# Shaping a minibinder against a sigma-70 factor

A phenylalanine on one of the target's helices sits in the middle of this site, with small hydrophobic residues nearby and arginines and lysines around the rim. The target is a DNA-directed RNA polymerase sigma-70 factor, and the binder is a 65-residue miniprotein. All structures and binding outcomes here come from computer prediction, not from measurement.

Target sequence: MSVDAGGPGGPGGPGGNRNTQAEEEGQGMRTSAEVFEEHRQLLLGLGYRLLGSMWDAEDVVQDAYLRWTQTDRSEVREPRSFLVTIVSRLALDQLRSARVTREAYTGPWLPEPVDGQAFGPLDTAELRDTLSYATLHLMERLSPPERAVFVLREAFDLPYDDIAEIVGSSAATCRQWHHRAAERLADGRDRFHPSASDHDELLGRFLAAARSGDLATLTEVLAKDVVAYNDGGGKVRAALRPVVGRAKVLAFVAGLMSRYPIEEVRAVEANGEPAIWTVIDGQRQLVTFDIRAGRIHAIYAVLNPDKLSHINQDIS

Starting binder: EIDEDFIEKFPFFGPSFPLIMQYLDKVENGDDDDVDEEDDEKVLPLLDDPKDRELFKFAIKDARS

Co-folded model of the target and the binder:
């Protein structure tokens, strides 16, 4: 598990990995901490995609920093690759443990929503896709090694030989895991996405129809097979199982609105996509959507307060 | 008669709403293909909130479509 090589302290004095004293006195050489900070956002984004939790990703990245400070930097030719390996192995171990904990969770376990800019720019379609809330939710179905291989390959473009070394398997096995992960995600995802402006318009129609009880419009914006997930975590009241099917989702949404009008509503961003922040019956929630082919296919309501800490609510 | 599972799913909606959800589930899942449109009208008197009655009428048509 550990990438900490242990053993070679070397005779090079404190720090040992190169002439640390000369570096700190400083001909423009970067410190160990400065090198790590150059990669922190990348590493947080990796941990988050693997774990679906910003809290857990932060823990993993902090662990990686500690291991980095114990490493002889003179022996590391590519710090980025080295740190990606450490974080991936730590996250994989934590993912295995988290699966047991999540099986005992009260109600649906949903990914912790995050600001889409938390990890730097989303310059590629793959970075945007692997941060998408719907994709993160689908990735919860993957086994730990399948999820690790999928994320490392798709979002971080690692060669299979490097991925194999990280997960402790062969390149051939990693190709098989990647293929299976891609198939499972395709089975749960339609690849046809509308434009961003069409997303905003559809969300506006949904919200207006929900608030006014306009059942006909709700039927138009909801896919026939829509599912609504509510994650209260056992800490706030929420539906304990997914609400499956348009008629039931429509009834659930309209039934909720007729009993508890929306007290606050704001258009916000989560995971790089439009989202809605609401207060209903005193309960704060962040709602994200899976929108495909002009219709809502999933509604993800996160009410668990432990998962609302990292979403940017501050509008100055 | 309401299945306790549906009461536990929606405890904050009062008794009418779990009845609506349970009936819609029977219509949609096909396990209860013997629940026909004539049975829909037997549910309406059990719903004491006019908003729930209108919701049920609309939702059941969608479930059967």
């Amino acid at each position: 598990m550990s990438v900490d090589a242990g053993g070679p302290g070397g005779p090079g004095g404190p720090g040992g990995n190169r002439n640390t004293q000369a570096e700190e006195e400083g001909q423009g050489m970067r410190t160990s901490a400065e090198v790590f900070e150059e990669h922190r956002q990348l590493l947080l984004g990796l941990g988050y995609r693997l774990l679906g939790s910003m809290w857990d990703a932060e823990d993993v990245v902090q662990d990686a920093y500690l291991r980095w400070t114990q490493t002889d930097r003179s022996e590391v030719r590519e710090p980025r690759s080295f740190l990606v390996t450490i974080v991936s192995r730590l996250a994989l171990d934590q993912l295995r443990s988290a699966r047991v904990t999540r099986e005992a969770y009260t109600g649906p376990w949903l990914p912790e929503p995050v600001d889409g800019q938390a990890f730097g720019p989303l310059d590629t379609a793959e970075l945007r896709d692997t941060l998408s809330y719907a994709t993160l939710h689908l990735m919860e179905r993957l086994s730990p090694p399948e999820r690790a291989v999928f994320v490392l390959r798709e979002a971080f473009d690692l060669p299979y030989d490097d991925i194999a070394e990280i997960v402790g398997s062969s390149a051939a096995t990693c190709r098989q895991w990647h293929h299976r992960a891609a198939e499972r995600l395709a089975d749960g995802r339609d690849r046809f996405h509308p434009s961003a402006s069409d997303h905003d318009e559809l969300l506006g129609r949904f919200l207006a129809a929900a608030r006014s009880g306009d059942l006909a419009t709700l039927t138009e914006v909801l896919a026939k097979d829509v599912v609504a997930y509510n994650d209260g975590g056992g800490k706030v009241r929420a539906a304990l199982r997914p609400v499956v099917g348009r008629a039931k989702v429509l009834a659930f949404v309209a039934g909720l609105m007729s009993r508890y009008p929306i007290e606050e509503v704001r258009a916000v961003e989560a995971n790089g996509e439009p989202a809605i922040w609401t207060v209903i019956d005193g309960q704060r929630q962040l709602v994200t959507f899976d929108i495909r082919a002009g219709r809502i296919h999933a509604i993800y309501a996160v009410l668990n307060p432990d998962k609302l800490s990292h979403i940017n609510q501050d509008i100055s | 008669e309401i299945d306790e599972d549906f009461i536990e799913k929606f405890p904050f909606f009062g008794p009418s709403f779990p009845l609506i959800m349970q009936y819609l589930d029977k219509v949609e899942n096909g396990d209860d293909d013997d629940v026909d449109e004539e049975d829909d009208e037997k549910v309406l008197p059990l719903l004491d909130d006019p908003k729930d009655r209108e919701l049920f009428k609309f939702a059941i048509k969608d479930a059967r479509s």

Residues numbered above 200 are the target's, and the rest are the binder's. Each mutant is made from, and compared with, the best design so far, called the working design.

## The first helix and the target's loop

Suppose K9Q is introduced into the binder's first helix: what happens to binding? It is predicted to improve. Like the lysine, Q9 rests against the target's R241, and it adds a backbone hydrogen bond with L240, although D5 loses its salt bridge to R241. Removing a positive charge beside an arginine plausibly relieves repulsion. K9Q enters the working design.

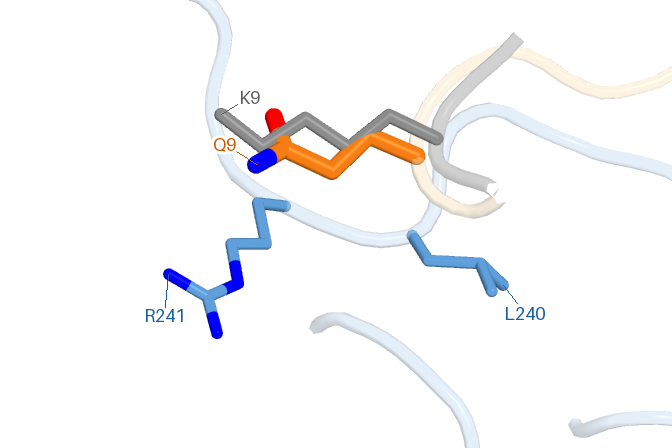
K9Q beside the target's L240 and R241, with the old side chain gray, the new one orange and target residues blue. Throughout, dashed lines are the polar contacts of just the one model drawn; the text counts only contacts that most of the models share.

Is E8S/Q9H/L24R likely to hurt the interaction? Yes, the predicted loss is large, and the mutant finds no reliable placement on the target. Beforehand, E8 grazes L240, Q9 meets L240 and R241, and L24, in the second helix, lies against A247 and K248. An arginine next to K248 could be repelled, but there are no new contacts to test that idea.

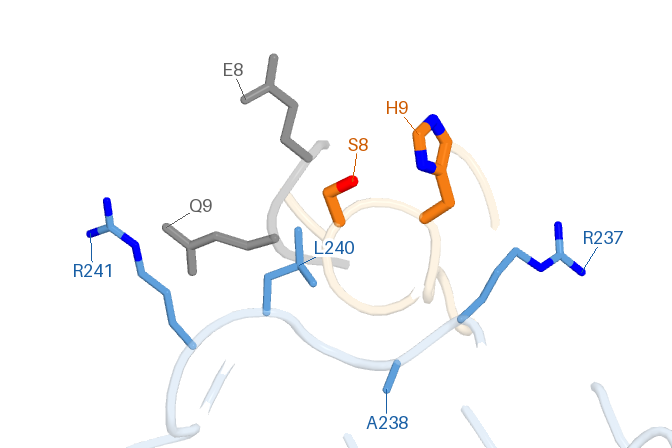
Q9H and E8S laid onto the earlier design's pose, near the target's R237, A238, L240 and R241.

## The fourth helix

Does L55I make the binder less effective? No, it is predicted to be about equally effective. L55 fits against the target's L215, A251 and A254, and isoleucine keeps the two alanines but misses L215. Contacts elsewhere come and go. The patch seems to accept either hydrophobic shape, and the working design keeps leucine.

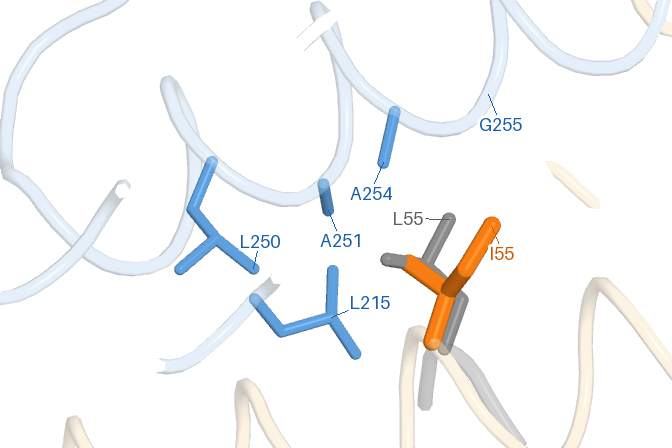
L55I among the target's L215, L250, A251, A254 and G255.

How does Q9E/F58L/D62T alter the interaction? It greatly diminishes predicted binding. E9 gains a salt bridge to the target's R241, but L58 no longer reaches A216. T62 only leans on R246 and A247, giving up the aspartate's hydrogen bonds and its salt bridge to R246. E28 also parts from K248. The losses apparently outweigh the new charge pair, and the mutant is dropped.

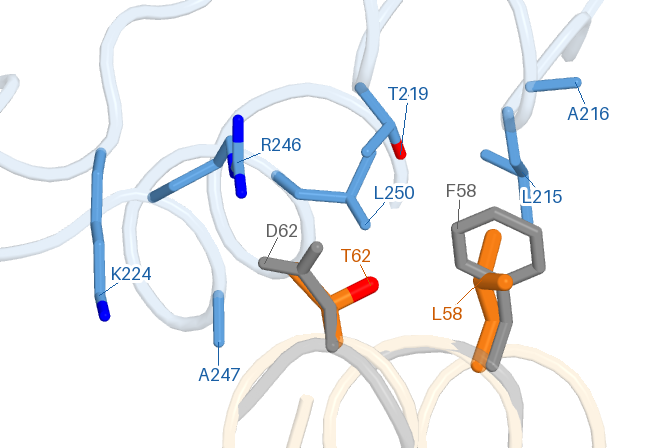
D62T and F58L with the target's L215, A216, T219, K224, R246, A247 and L250.

Is F58L alone predicted to improve on the working design? No, it is a step backward, though a smaller one than the triple mutant. The phenylalanine ring spans the target's L215, A216 and L250, whereas leucine holds only L215. This patch probably needs a broad side chain to cover it, so F58 stays.

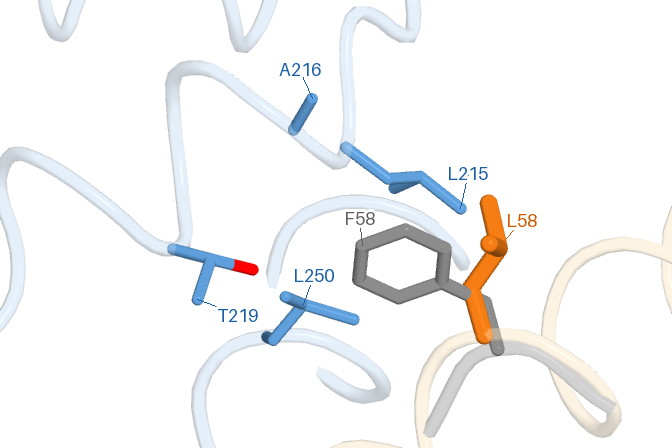
F58L facing the target's L215, A216, T219 and L250.

## The binder's loop and its flanking helices

Suppose E8Q/F13L/D25E goes in: how does binding respond? It is expected to improve. In the binder's loop, L13 keeps the phenylalanine's contacts with the target's F252, L256 and R259, and makes a backbone hydrogen bond to R259. Its neighbor F12 now reaches F252 and L256, perhaps because leucine leaves more room. E25 preserves the salt bridge to K248, Q8 still only brushes L240, and D5 pairs with R241 again. The credit cannot be assigned to one mutation, and all three join the working design.

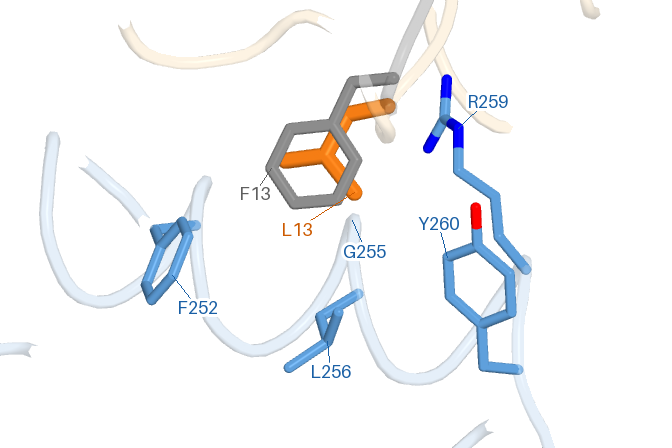
F13L against the target's F252, G255, L256, R259 and Y260.

Would the reversal Q8E be likely to hurt? No, the predicted interaction stays about the same. Both side chains hardly touch the target's L240, which suggests that the previous gain owes more to F13L, D25E or both. Q8 is kept.

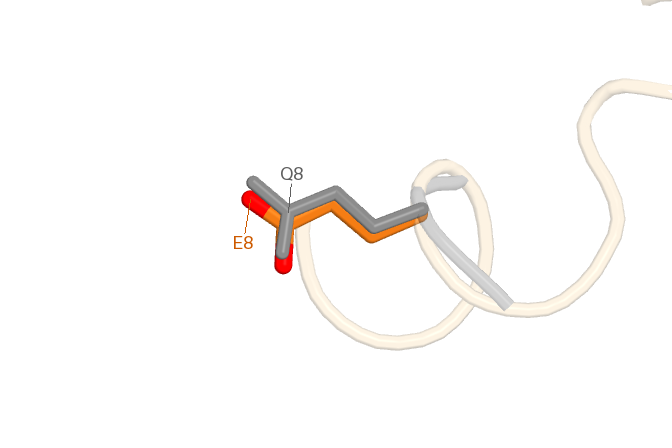
Q8E, with no target residue close enough to be drawn.

## Across the hydrophobic face

Does A59L, in the fourth helix, leave the binder less effective? Yes, far less effective by prediction. Alanine only skims the target's A247, L250 and A251, while leucine presses on all three. Elsewhere, D52 loses its salt bridge to R259, and L13 and Q9 stop packing against R259 and A239, respectively. Extra bulk in a tight gap may shift the whole binder, so more local contact need not help. A59 stays.

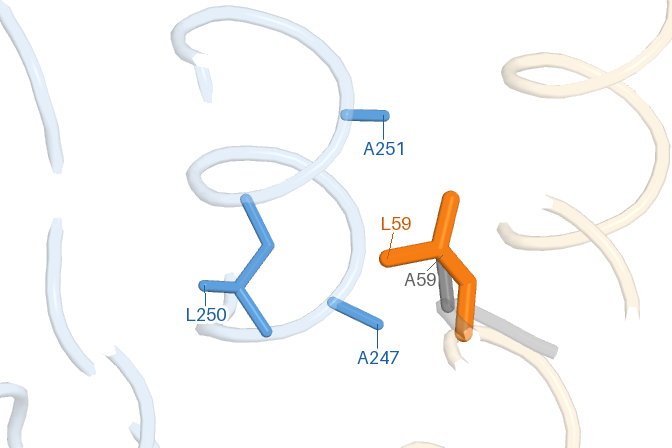
A59L against the target's A247, L250 and A251.

What does F12Y/F17K/D62N do to the interaction? The modelled interaction is much diminished. Y12 keeps the ring's contacts and adds hydrogen bonds to the target's A239 and R259. In the second helix, however, K17 retains only G255 where phenylalanine also covers A251 and F252. N62 trades the R246 salt bridge for hydrogen bonds to T219 and R246. A charge on a hydrophobic surface and a lost charge pair are both plausible costs. None of the three is kept.

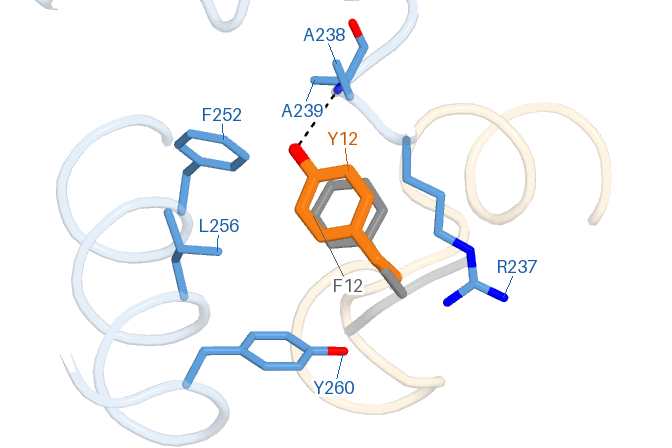
F12Y with the target's R237, A238, A239, F252, L256 and Y260.

Is F12L/E25K/D52E predicted to be an improvement? No, it is a long step backward. L12 picks up packing on the target's Y260 but loses A238 and F252. K25 replaces a salt bridge to K248 with a like charge that scarcely touches it, while E52 keeps the bridge to R259. The smaller side chain and the reversed charge are the likelier culprits, and the mutant is set aside.

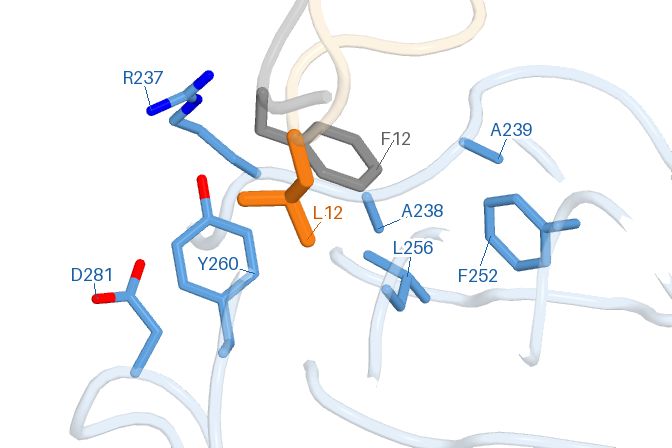
F12L near the target's R237, A238, A239, F252, L256, Y260 and D281.

Suppose E28V/L55A/A59I is introduced: what becomes of binding? It is predicted to weaken sharply. V28, in the second helix, cannot form the salt bridge to the target's K248, and A55 gives up nearly all the leucine's packing. I59 contacts L215, A247, L250 and A251, but moving bulk from position 55 to 59 does not appear to compensate. The working design is unchanged.

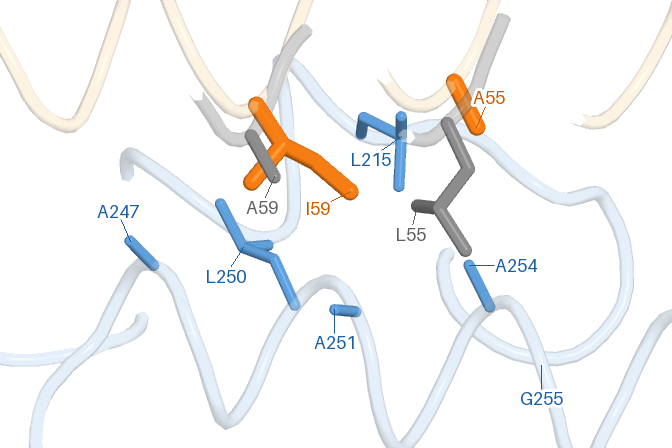
A59I and L55A with the target's L215, A247, L250, A251, A254 and G255.

Is M21Q/F58M/A63G likely to harm the interaction? Yes, severely in the prediction, which yields no dependable bound arrangement. In the working design, M21 lies along the target's K248, F58 covers L215, A216 and L250, and A63 grazes A247. The mutant removes hydrophobic surface and puts a helix-loosening glycine in the fourth helix. Either could matter, but no contacts are available to decide, and it is discarded.

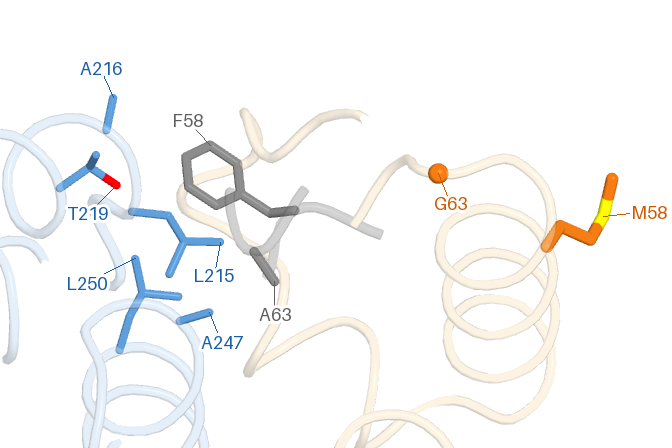
F58M and A63G laid onto the earlier design's pose, by the target's L215, A216, T219, A247 and L250.

## The loop and the charged rim

Does Q8M/F12Q/K51H make the binder less effective? Yes, it is predicted to be less effective. Positions 8 and 51 have only glancing contacts to begin with, at the target's L240 and S258, and H51 loses even that. Q12 keeps A238, L256 and the backbone hydrogen bond to Y260, but lets go of R237 and F252. A polar side chain probably suits this hollow less well than a ring, and the mutant is not kept.

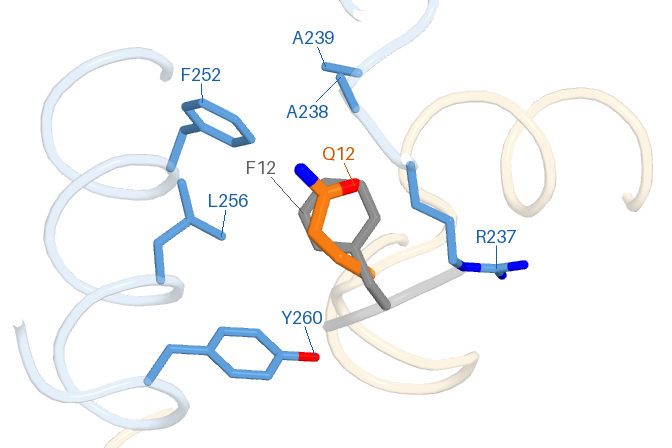
F12Q among the target's R237, A238, A239, F252, L256 and Y260.

How does F12M/D52E/D62E change the interaction? It diminishes predicted binding. Both glutamates keep their salt bridges, to the target's R259 and R246. M12 gains packing on A239 and Y260 but loses F252, as leucine and glutamine do here. That shared loss hints at the ring's value, though the longer acids may also carry a cost. The working design stands.

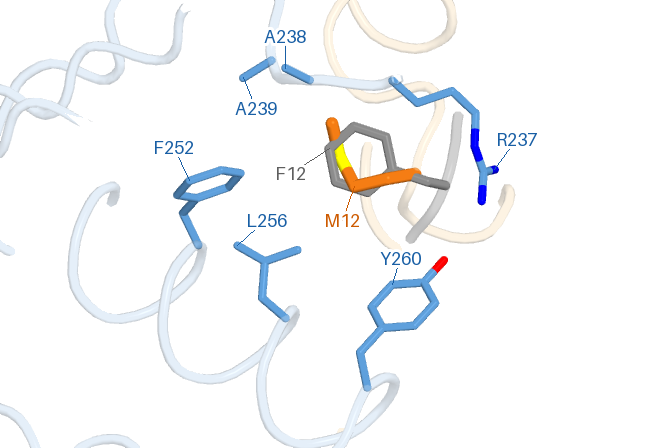
F12M beside the target's R237, A238, A239, F252, L256 and Y260.

Is L13F/E28D/F58A predicted to better the working design? No, it falls far behind. F13 adds contact with the target's G255 but lacks the backbone hydrogen bond to R259, and D28 still pairs with K248. A58 holds only L215, losing A216 and L250. Since F58L alone is already unfavorable, losing that ring probably contributes. These mutations are dropped too.

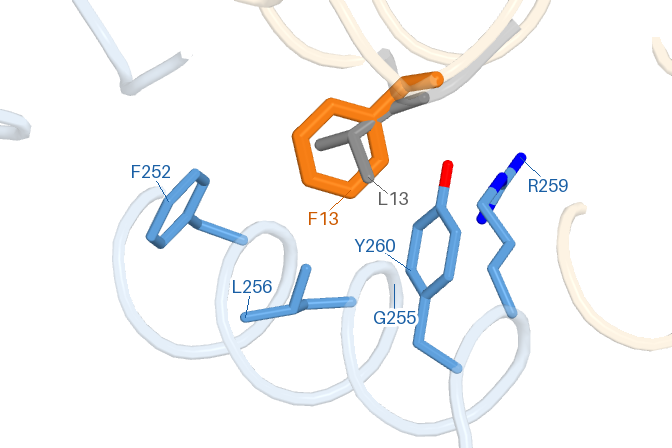
L13F with the target's F252, G255, L256, R259 and Y260.

## What this target wants

The best design overall carries E8Q/K9Q/F13L/D25E. It is predicted to bind better than the starting binder, with a confidently modelled interface.

Final binder: EIDEDFIQQFPFLGPSFPLIMQYLEKVENGDDDDVDEEDDEKVLPLLDDPKDRELFKFAIKDARS

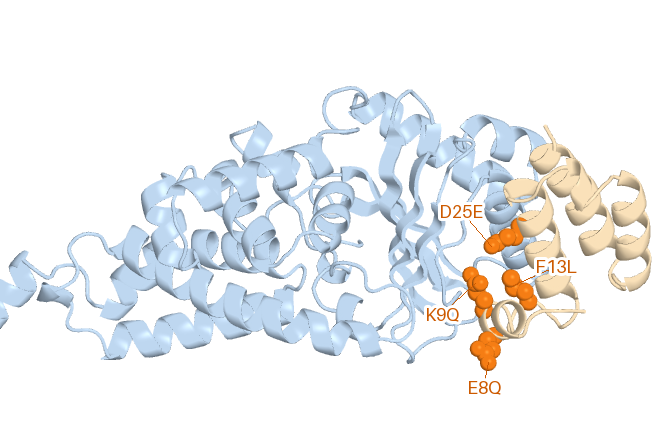
The final complex, with the target pale blue, the binder pale orange and the side chains that differ from the start as orange spheres.

The predictions favor a hydrophobic center, with the binder's F10, F12, L13 and F17 gathered around the target's F252. In the fourth helix they favor a broad ring at 58 over L215, A216 and L250, leucine or isoleucine at 55, and a small alanine at 59. M21 and L24 add nonpolar packing along K248.

At the rim, the favored design sets acids against the target's basic residues: D5 with R241, E25 and E28 with K248, D52 with R259, and D62 with R246. Neutral glutamine is preferred to lysine at 9, while 8 takes glutamine or glutamate equally well.

The clearest things to avoid are shrinking F58 and enlarging A59, each unfavorable on its own in the predictions. Replacing F12 or F17, putting positive charge near K248 and neutralizing D62 also look risky, though those changes appear only in combination with others.